The starting design is a 63-residue minibinder that lays its second strand alongside a strand of the target, biotin--[acetyl-CoA-carboxylase] ligase from a Flavobacteriaceae bacterium.

Target: MNIIKLNAIGSTNSYLKQLAATTSLTDEVVVVATQQESGRGQQGAFWQSEAGKSLTCSLFKRFEGFSLEHQARLNFAVSLALLDVLETYGIPKISVKWPNDIMSRQQKLAGILIENTVQRGNLTATVVGVGLNVNEESFNALPQATSMLLASGQRYNLEEVLQKVATEIFKVFKEIPTIKTNELKKRYEARLFRKGVVSTFEVAGVKKNGQIIGVTESGMLQVAHDDDAIATYGLREIKLLF

Starting binder: MKKYETIIFEIEVNSSELEKVIKEFLEIEKLLDVDIILIISQWDDEDSKYDYKIRVEITREIK

The two are predicted to dock like this:
Amino acid sequence: MNIIKLNAIGSTNSYLKQLAATTSLTDEVVVVATQQESGRGQQGAFWQSEAGKSLTCSLFKRFEGFSLEHQARLNFAVSLALLDVLETYGIPKISVKWPNDIMSRQQKLAGILIENTVQRGNLTATVVGVGLNVNEESFNALPQATSMLLASGQRYNLEEVLQKVATEIFKVFKEIPTIKTNELKKRYEARLFRKGVVSTFEVAGVKKNGQIIGVTESGMLQVAHDDDAIATYGLREIKLLF
Amino acid sequence: MKKYETIIFEIEVNSSELEKVIKEFLEIEKLLDVDIILIISQWDDEDSKYDYKIRVEITREIK
């Protein structure tokens, strides 16, 4: 894999998408930034956190003949890959908060953003953005945020973490074609934050109790409510209150 | 020498409609003999009522 390092950029996903549009990218390219612009254009916006605190990167992968039927499988695979890496560091009680948040205990450790290119009925390329809190010591006004340091009590080398994350994600992309139809979904469901735990949700402004039971093959959330009815939700249709 | 034209636009869809919309563009591609590229991004704007943004690029040969 080829690694491109940037000191500051508005979004590593946007940079990599633009690079792919204007050049012939080889396969398995990684863009990493020491900070990501947080929505302002002046000198302070480019670097506000200390270098080496968090990992912000984007990964580019080309596919040949990857079927569209199960593009949710990319999210399942990337989420599982990130959990596997975090397990090697001994990060406690890790899970996936549907659809794309990585949790330690009840706090968010990482976020994933996947952007797919589709041509002729096939997925031909993906850009995977990963934001992982590595050595952050505190979070202003973010009580549900954590880091690898806060969760484990240990500091980590960002370059080593980047290499493990990128290597594992590219590995699972090569393995997806050989994995049985429902295996990724079942593995992802087994790692869902608060699966089978009675929880409160907000649906269309109304609070409802229920239990997360799984996801559809297309990646929508399945929740069993008080009447045992199973409802299926997209991202903007439901909010887990915890 | 072959010439091409490309139309680019964006649409917004929810999760329940995503696969249907993708299939509809595949049918358009076959019916009109055009090349369609879809770039599918999850919305990160908390004020959006849609789950996905799709950038649609439609290219055809000018005969």

Binder L38 and I40 make backbone hydrogen bonds with target V118 and N116. The binder's first helix rests against target M220 and R120, while its loop and third strand reach target R236. Nothing here was made or tested; all structures and binding outcomes are computed.

## Trial 1

Q: If you tried I39K with D51Y in the binder, what would you anticipate?

A: A predicted decline, so neither is kept. On the second strand, K39 packs on target T117, which isoleucine only grazed. On the third, Y51 lies against target R236 but loses aspartate's hydrogen bond to its backbone, a possible cost that the added packing does not repay.

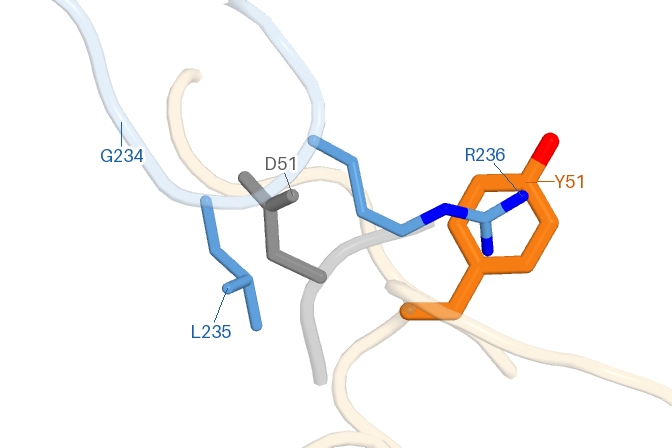
D51Y near target G234, L235 and R236, with the old side chain gray, the new one orange and target residues blue. Dashes in these pictures mark polar contacts in a single prediction; the description keeps to bonds found in a majority of the models.

## Trial 2

Q: What happens to binding in the E29D, E46R variant?

A: It is predicted to go down, and both are dropped. The shorter D29 in the helix barely reaches target R120, where glutamate packed. In the loop, R46 brings a positive charge near target K97. Lost packing or repulsion could be responsible.

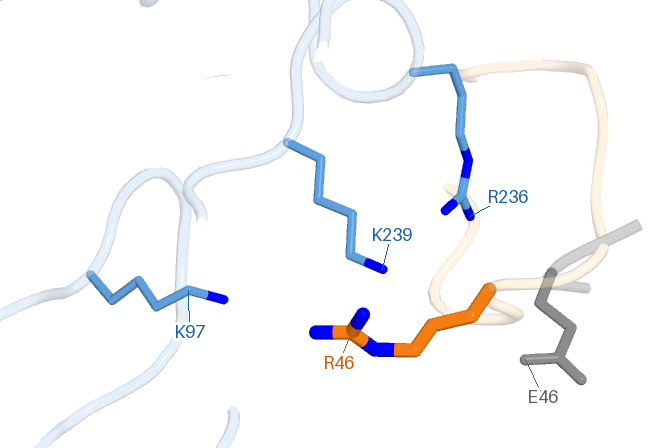
E46R with target K97, R236 and K239.

## Trial 3

Q: What's the binding outcome of W43N?

A: A predicted improvement, and W43N enters the working design. Either loop residue hydrogen-bonds through its backbone to target R236, while binder S41 loses its hydrogen bond to target E115. These contacts do not explain the gain; a small polar residue may simply suit the loop.

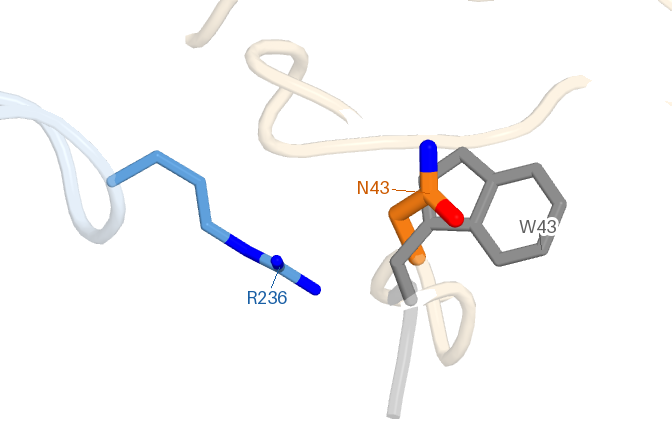
W43N beside target R236.

## Trial 4

Q: Is I37N with I39S favourable or unfavourable for binding?

A: Unfavourable in the model, so the isoleucines stay. Position 37 still packs on target Q119, and 39 still skims target N116 and T117. With contacts so similar, the cost may lie in losing two beta-branched residues, which tend to stabilize strands.

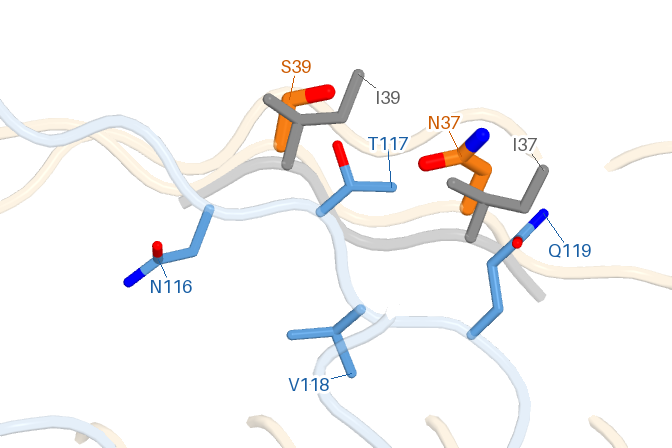
I37N and I39S along target N116 to Q119.

## Trial 5

Q: Would the L18F, D51F variant bind less well than the working design?

A: Yes, far less well by prediction, and it is discarded. F18 in the helix adds packing on target Q71. But F51 cannot reproduce aspartate's hydrogen bonds to the backbone of target L235 and R236, and binder S15 leaves target M220. This echoes trial 1, though neither isolates position 51.

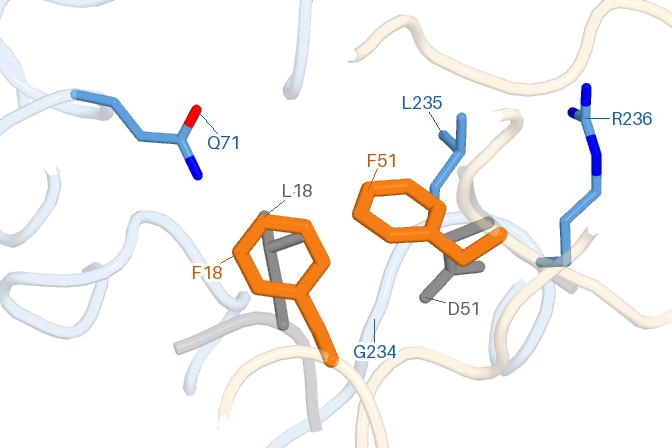
L18F and D51F with target Q71, G234, L235 and R236.

## Trial 6

Q: Can L38W with S41G be regarded as beneficial for engaging the target?

A: No, the pair is predicted to be inconsequential and is not retained. W38 preserves leucine's backbone pairing and packing with target V118. G41, lacking a side chain, gives up most of the contact with target E115. New packing from binder E19 and I40 may compensate.

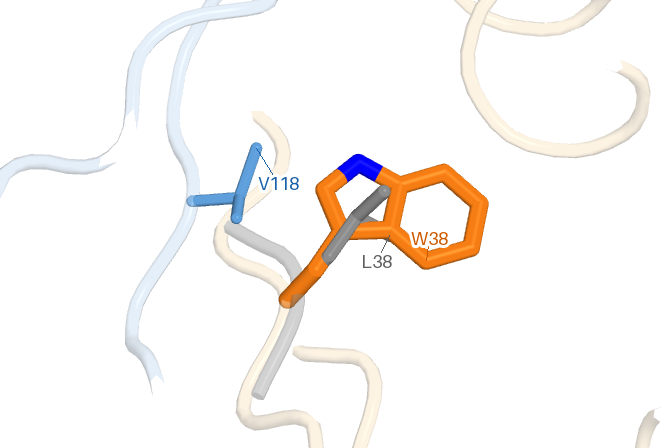
L38W against target V118.

## Trial 7

Q: If you tried E29L with L38Y, what would you anticipate?

A: A large predicted decline; neither carries forward. Y38 maintains the strand's contacts with target V118, whereas L29 loses glutamate's hold on target R120. Since another aromatic was tolerated at 38, suspicion falls on removing an acid beside that arginine, though tyrosine could contribute.

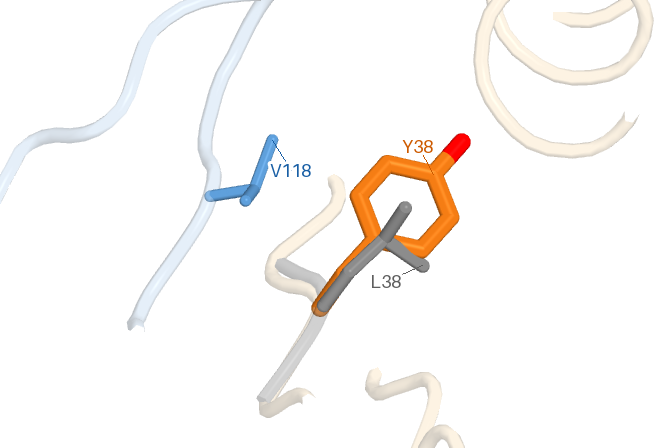
L38Y against target V118.

## Trial 8

Q: What happens to binding in the D35E variant?

A: It is expected to stay put, and D35 remains. The longer glutamate on the second strand loses the salt bridge to target R120 and only brushes target Q119. That bridge therefore seems dispensable.

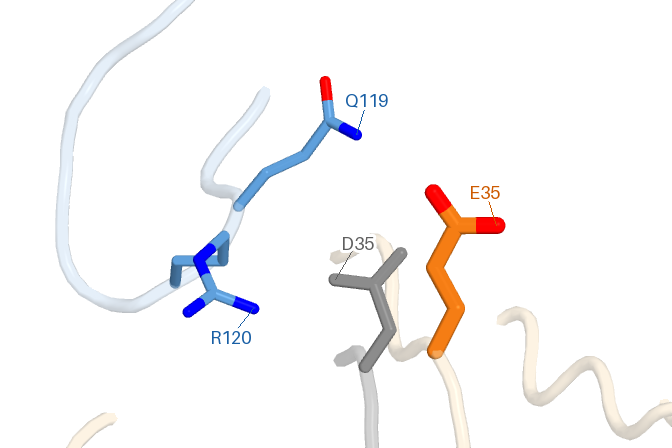
D35E near target Q119 and R120.

## Trial 9

Q: What's the binding outcome of I39N with I40E?

A: A large predicted reduction, so both are rejected. N39 gains a hydrogen bond to target T117, and E40 bonds to target Q71 and N116 while preserving the backbone pairing. These bonds may not repay the cost of stripping water from polar groups and losing two strand-favouring isoleucines.

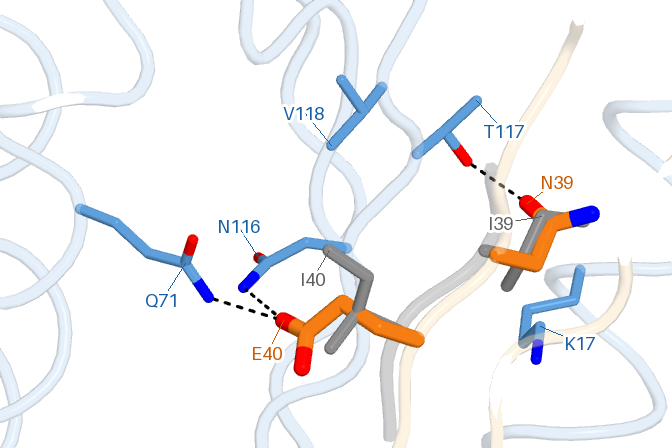
I39N and I40E with target Q71, N116, T117 and V118.

## Trial 10

Q: Is E46K favourable or unfavourable for binding?

A: Neither; it looks neutral in the model and is left out. Lysine, like glutamate, hardly meets target R236. Positive charge alone seems tolerable here, which points to E29D or something specific to arginine in trial 2.

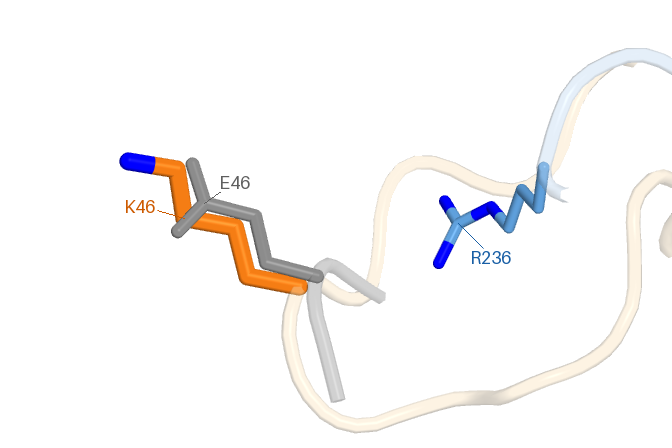
E46K near target R236.

## Trial 11

Q: Would the I36K variant bind less well than the working design?

A: Yes, the prediction is far worse, and I36 stays. Both residues only graze target V118 and Q119, so direct contacts explain little. Isoleucine may support the binder's own core behind the pairing strand, where a charge would fit poorly.

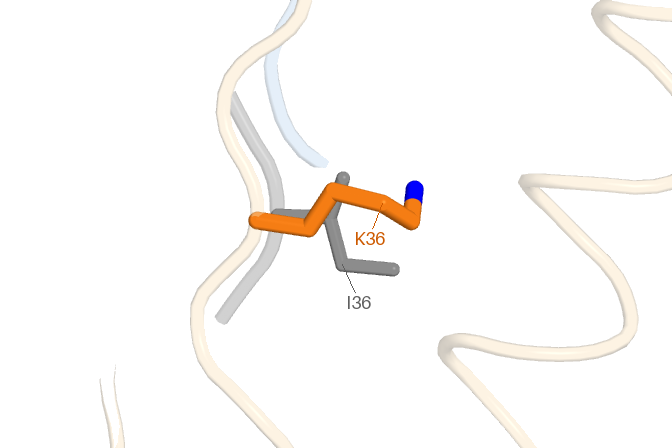
I36K, with no target residue close enough to be drawn.

## Trial 12

Q: Can I22V with D44Q be regarded as beneficial for engaging the target?

A: Yes, it is predicted to be beneficial, and both join the working design. The smaller V22 in the helix still packs on target L68. In the loop, D44 scarcely reached target R236, whereas the longer, neutral Q44 packs on target L113. That contact could help, but the two substitutions are not separated.

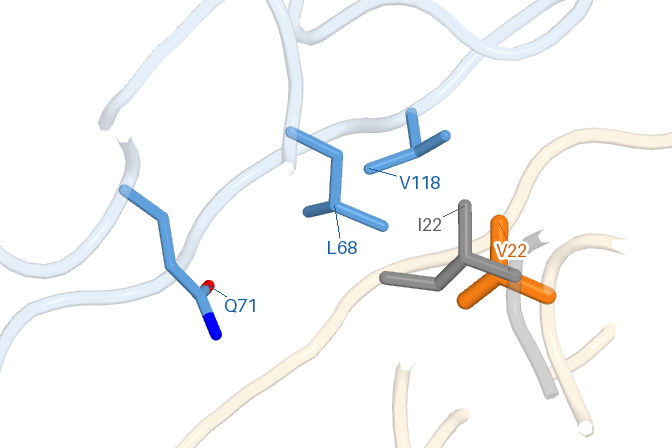
I22V with target L68, Q71 and V118.

## Trial 13

Q: If you tried Q42F with D45N, what would you anticipate?

A: Essentially no predicted change, so neither is adopted. On the second strand, F42 trades glutamine's hydrogen bond to target N100 for packing on target P99 and L235, perhaps an even exchange. Loop position 45 stays only loosely near target R236.

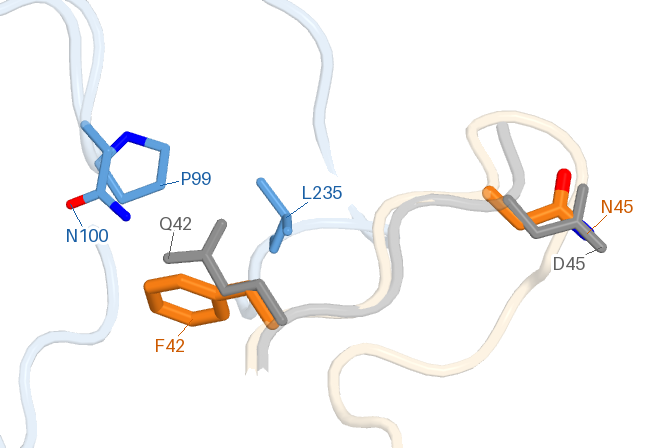
Q42F and D45N with target P99, N100 and L235.

## Trial 14

Q: What happens to binding in the S15T, L26K variant?

A: It is predicted to go up, and both are carried forward. T15, one methyl group larger, adds target S218 to its packing on M220. K26 packs on target R120 as leucine did, despite their like charges. Binder S16, L18 and E19 gain contacts with target M220, Q71 and H70, respectively, while binder V22 leaves target L68. The pair may seat the helix better.

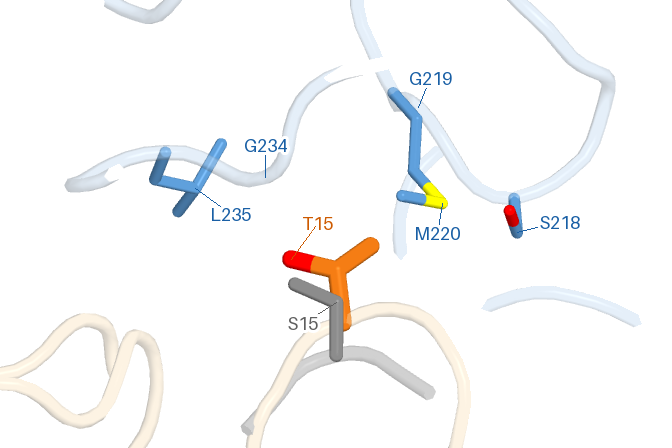
S15T near target S218, M220 and L235.

## Trial 15

Q: What's the binding outcome of T15N with I40K?

A: A large predicted reduction, and both are dropped. N15 loses target S218. K40 keeps the backbone pairing but swaps isoleucine's packing on target Q71 and V118 for a hydrogen bond to Q71. The neighbouring helix contacts gained in trial 14 also vanish. As in trial 9, a charge at 40 is a plausible culprit.

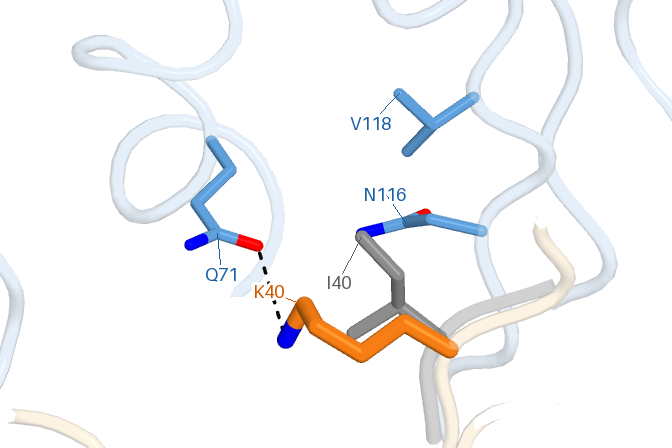
I40K with target Q71, N116 and V118.

## Trial 16

Q: Is Q42P favourable or unfavourable for binding?

A: Neither, by prediction, so Q42 stays. Proline gives up the bond to target N100 and the packing on target L235, resting on target L113 instead. This end of the strand appears permissive.

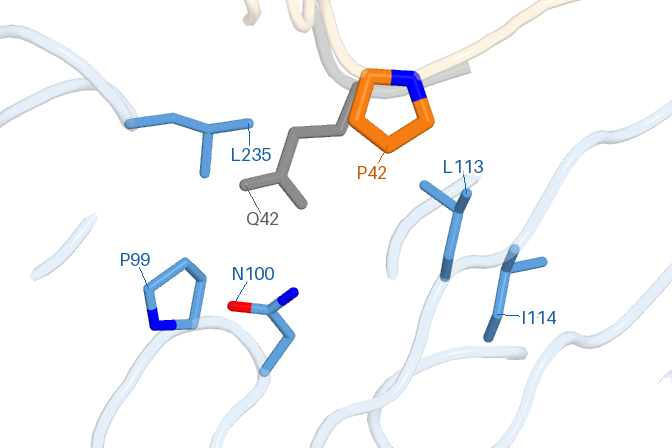
Q42P with target N100, L113 and L235.

## What this target wants

The best design comes from trial 14 and carries S15T, I22V, L26K, W43N and D44Q. It is predicted to bind far better than the start, with a confidently modelled interface.

Final binder: MKKYETIIFEIEVNTSELEKVVKEFKEIEKLLDVDIILIISQNQDEDSKYDYKIRVEITREIK

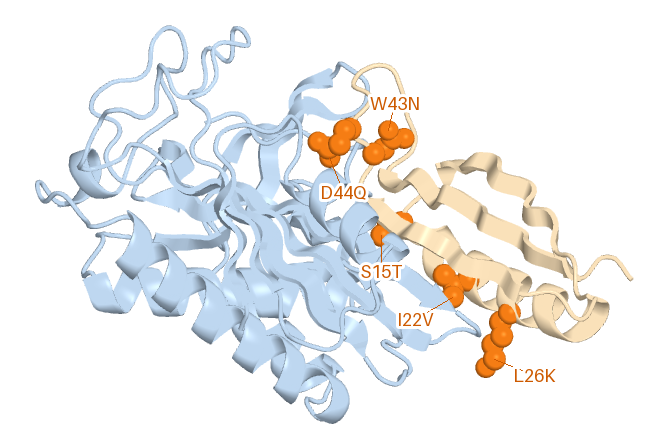
The final complex, with the target pale blue, the binder pale orange and the side chains that differ from the start as orange spheres.

The predictions favor a strand that pairs through binder positions 38 and 40 with target V118 and N116, with a hydrophobic residue at 38 and isoleucines at 36, 37, 39 and 40. Polar or charged replacements for those isoleucines accompany predicted losses even when they add hydrogen bonds, though only I36K is tried alone.

In the helix, the models favor threonine at 15 against target S218 and M220, with lysine at 26 and glutamate at 29 beside target R120. In the loop they favor asparagine over tryptophan at 43 and, less certainly, glutamine at 44 against target L113. Aspartate at 51 hydrogen-bonds to the backbone of target L235 and R236, so aromatics there look best avoided. Binder positions 35 and 42 appear more forgiving.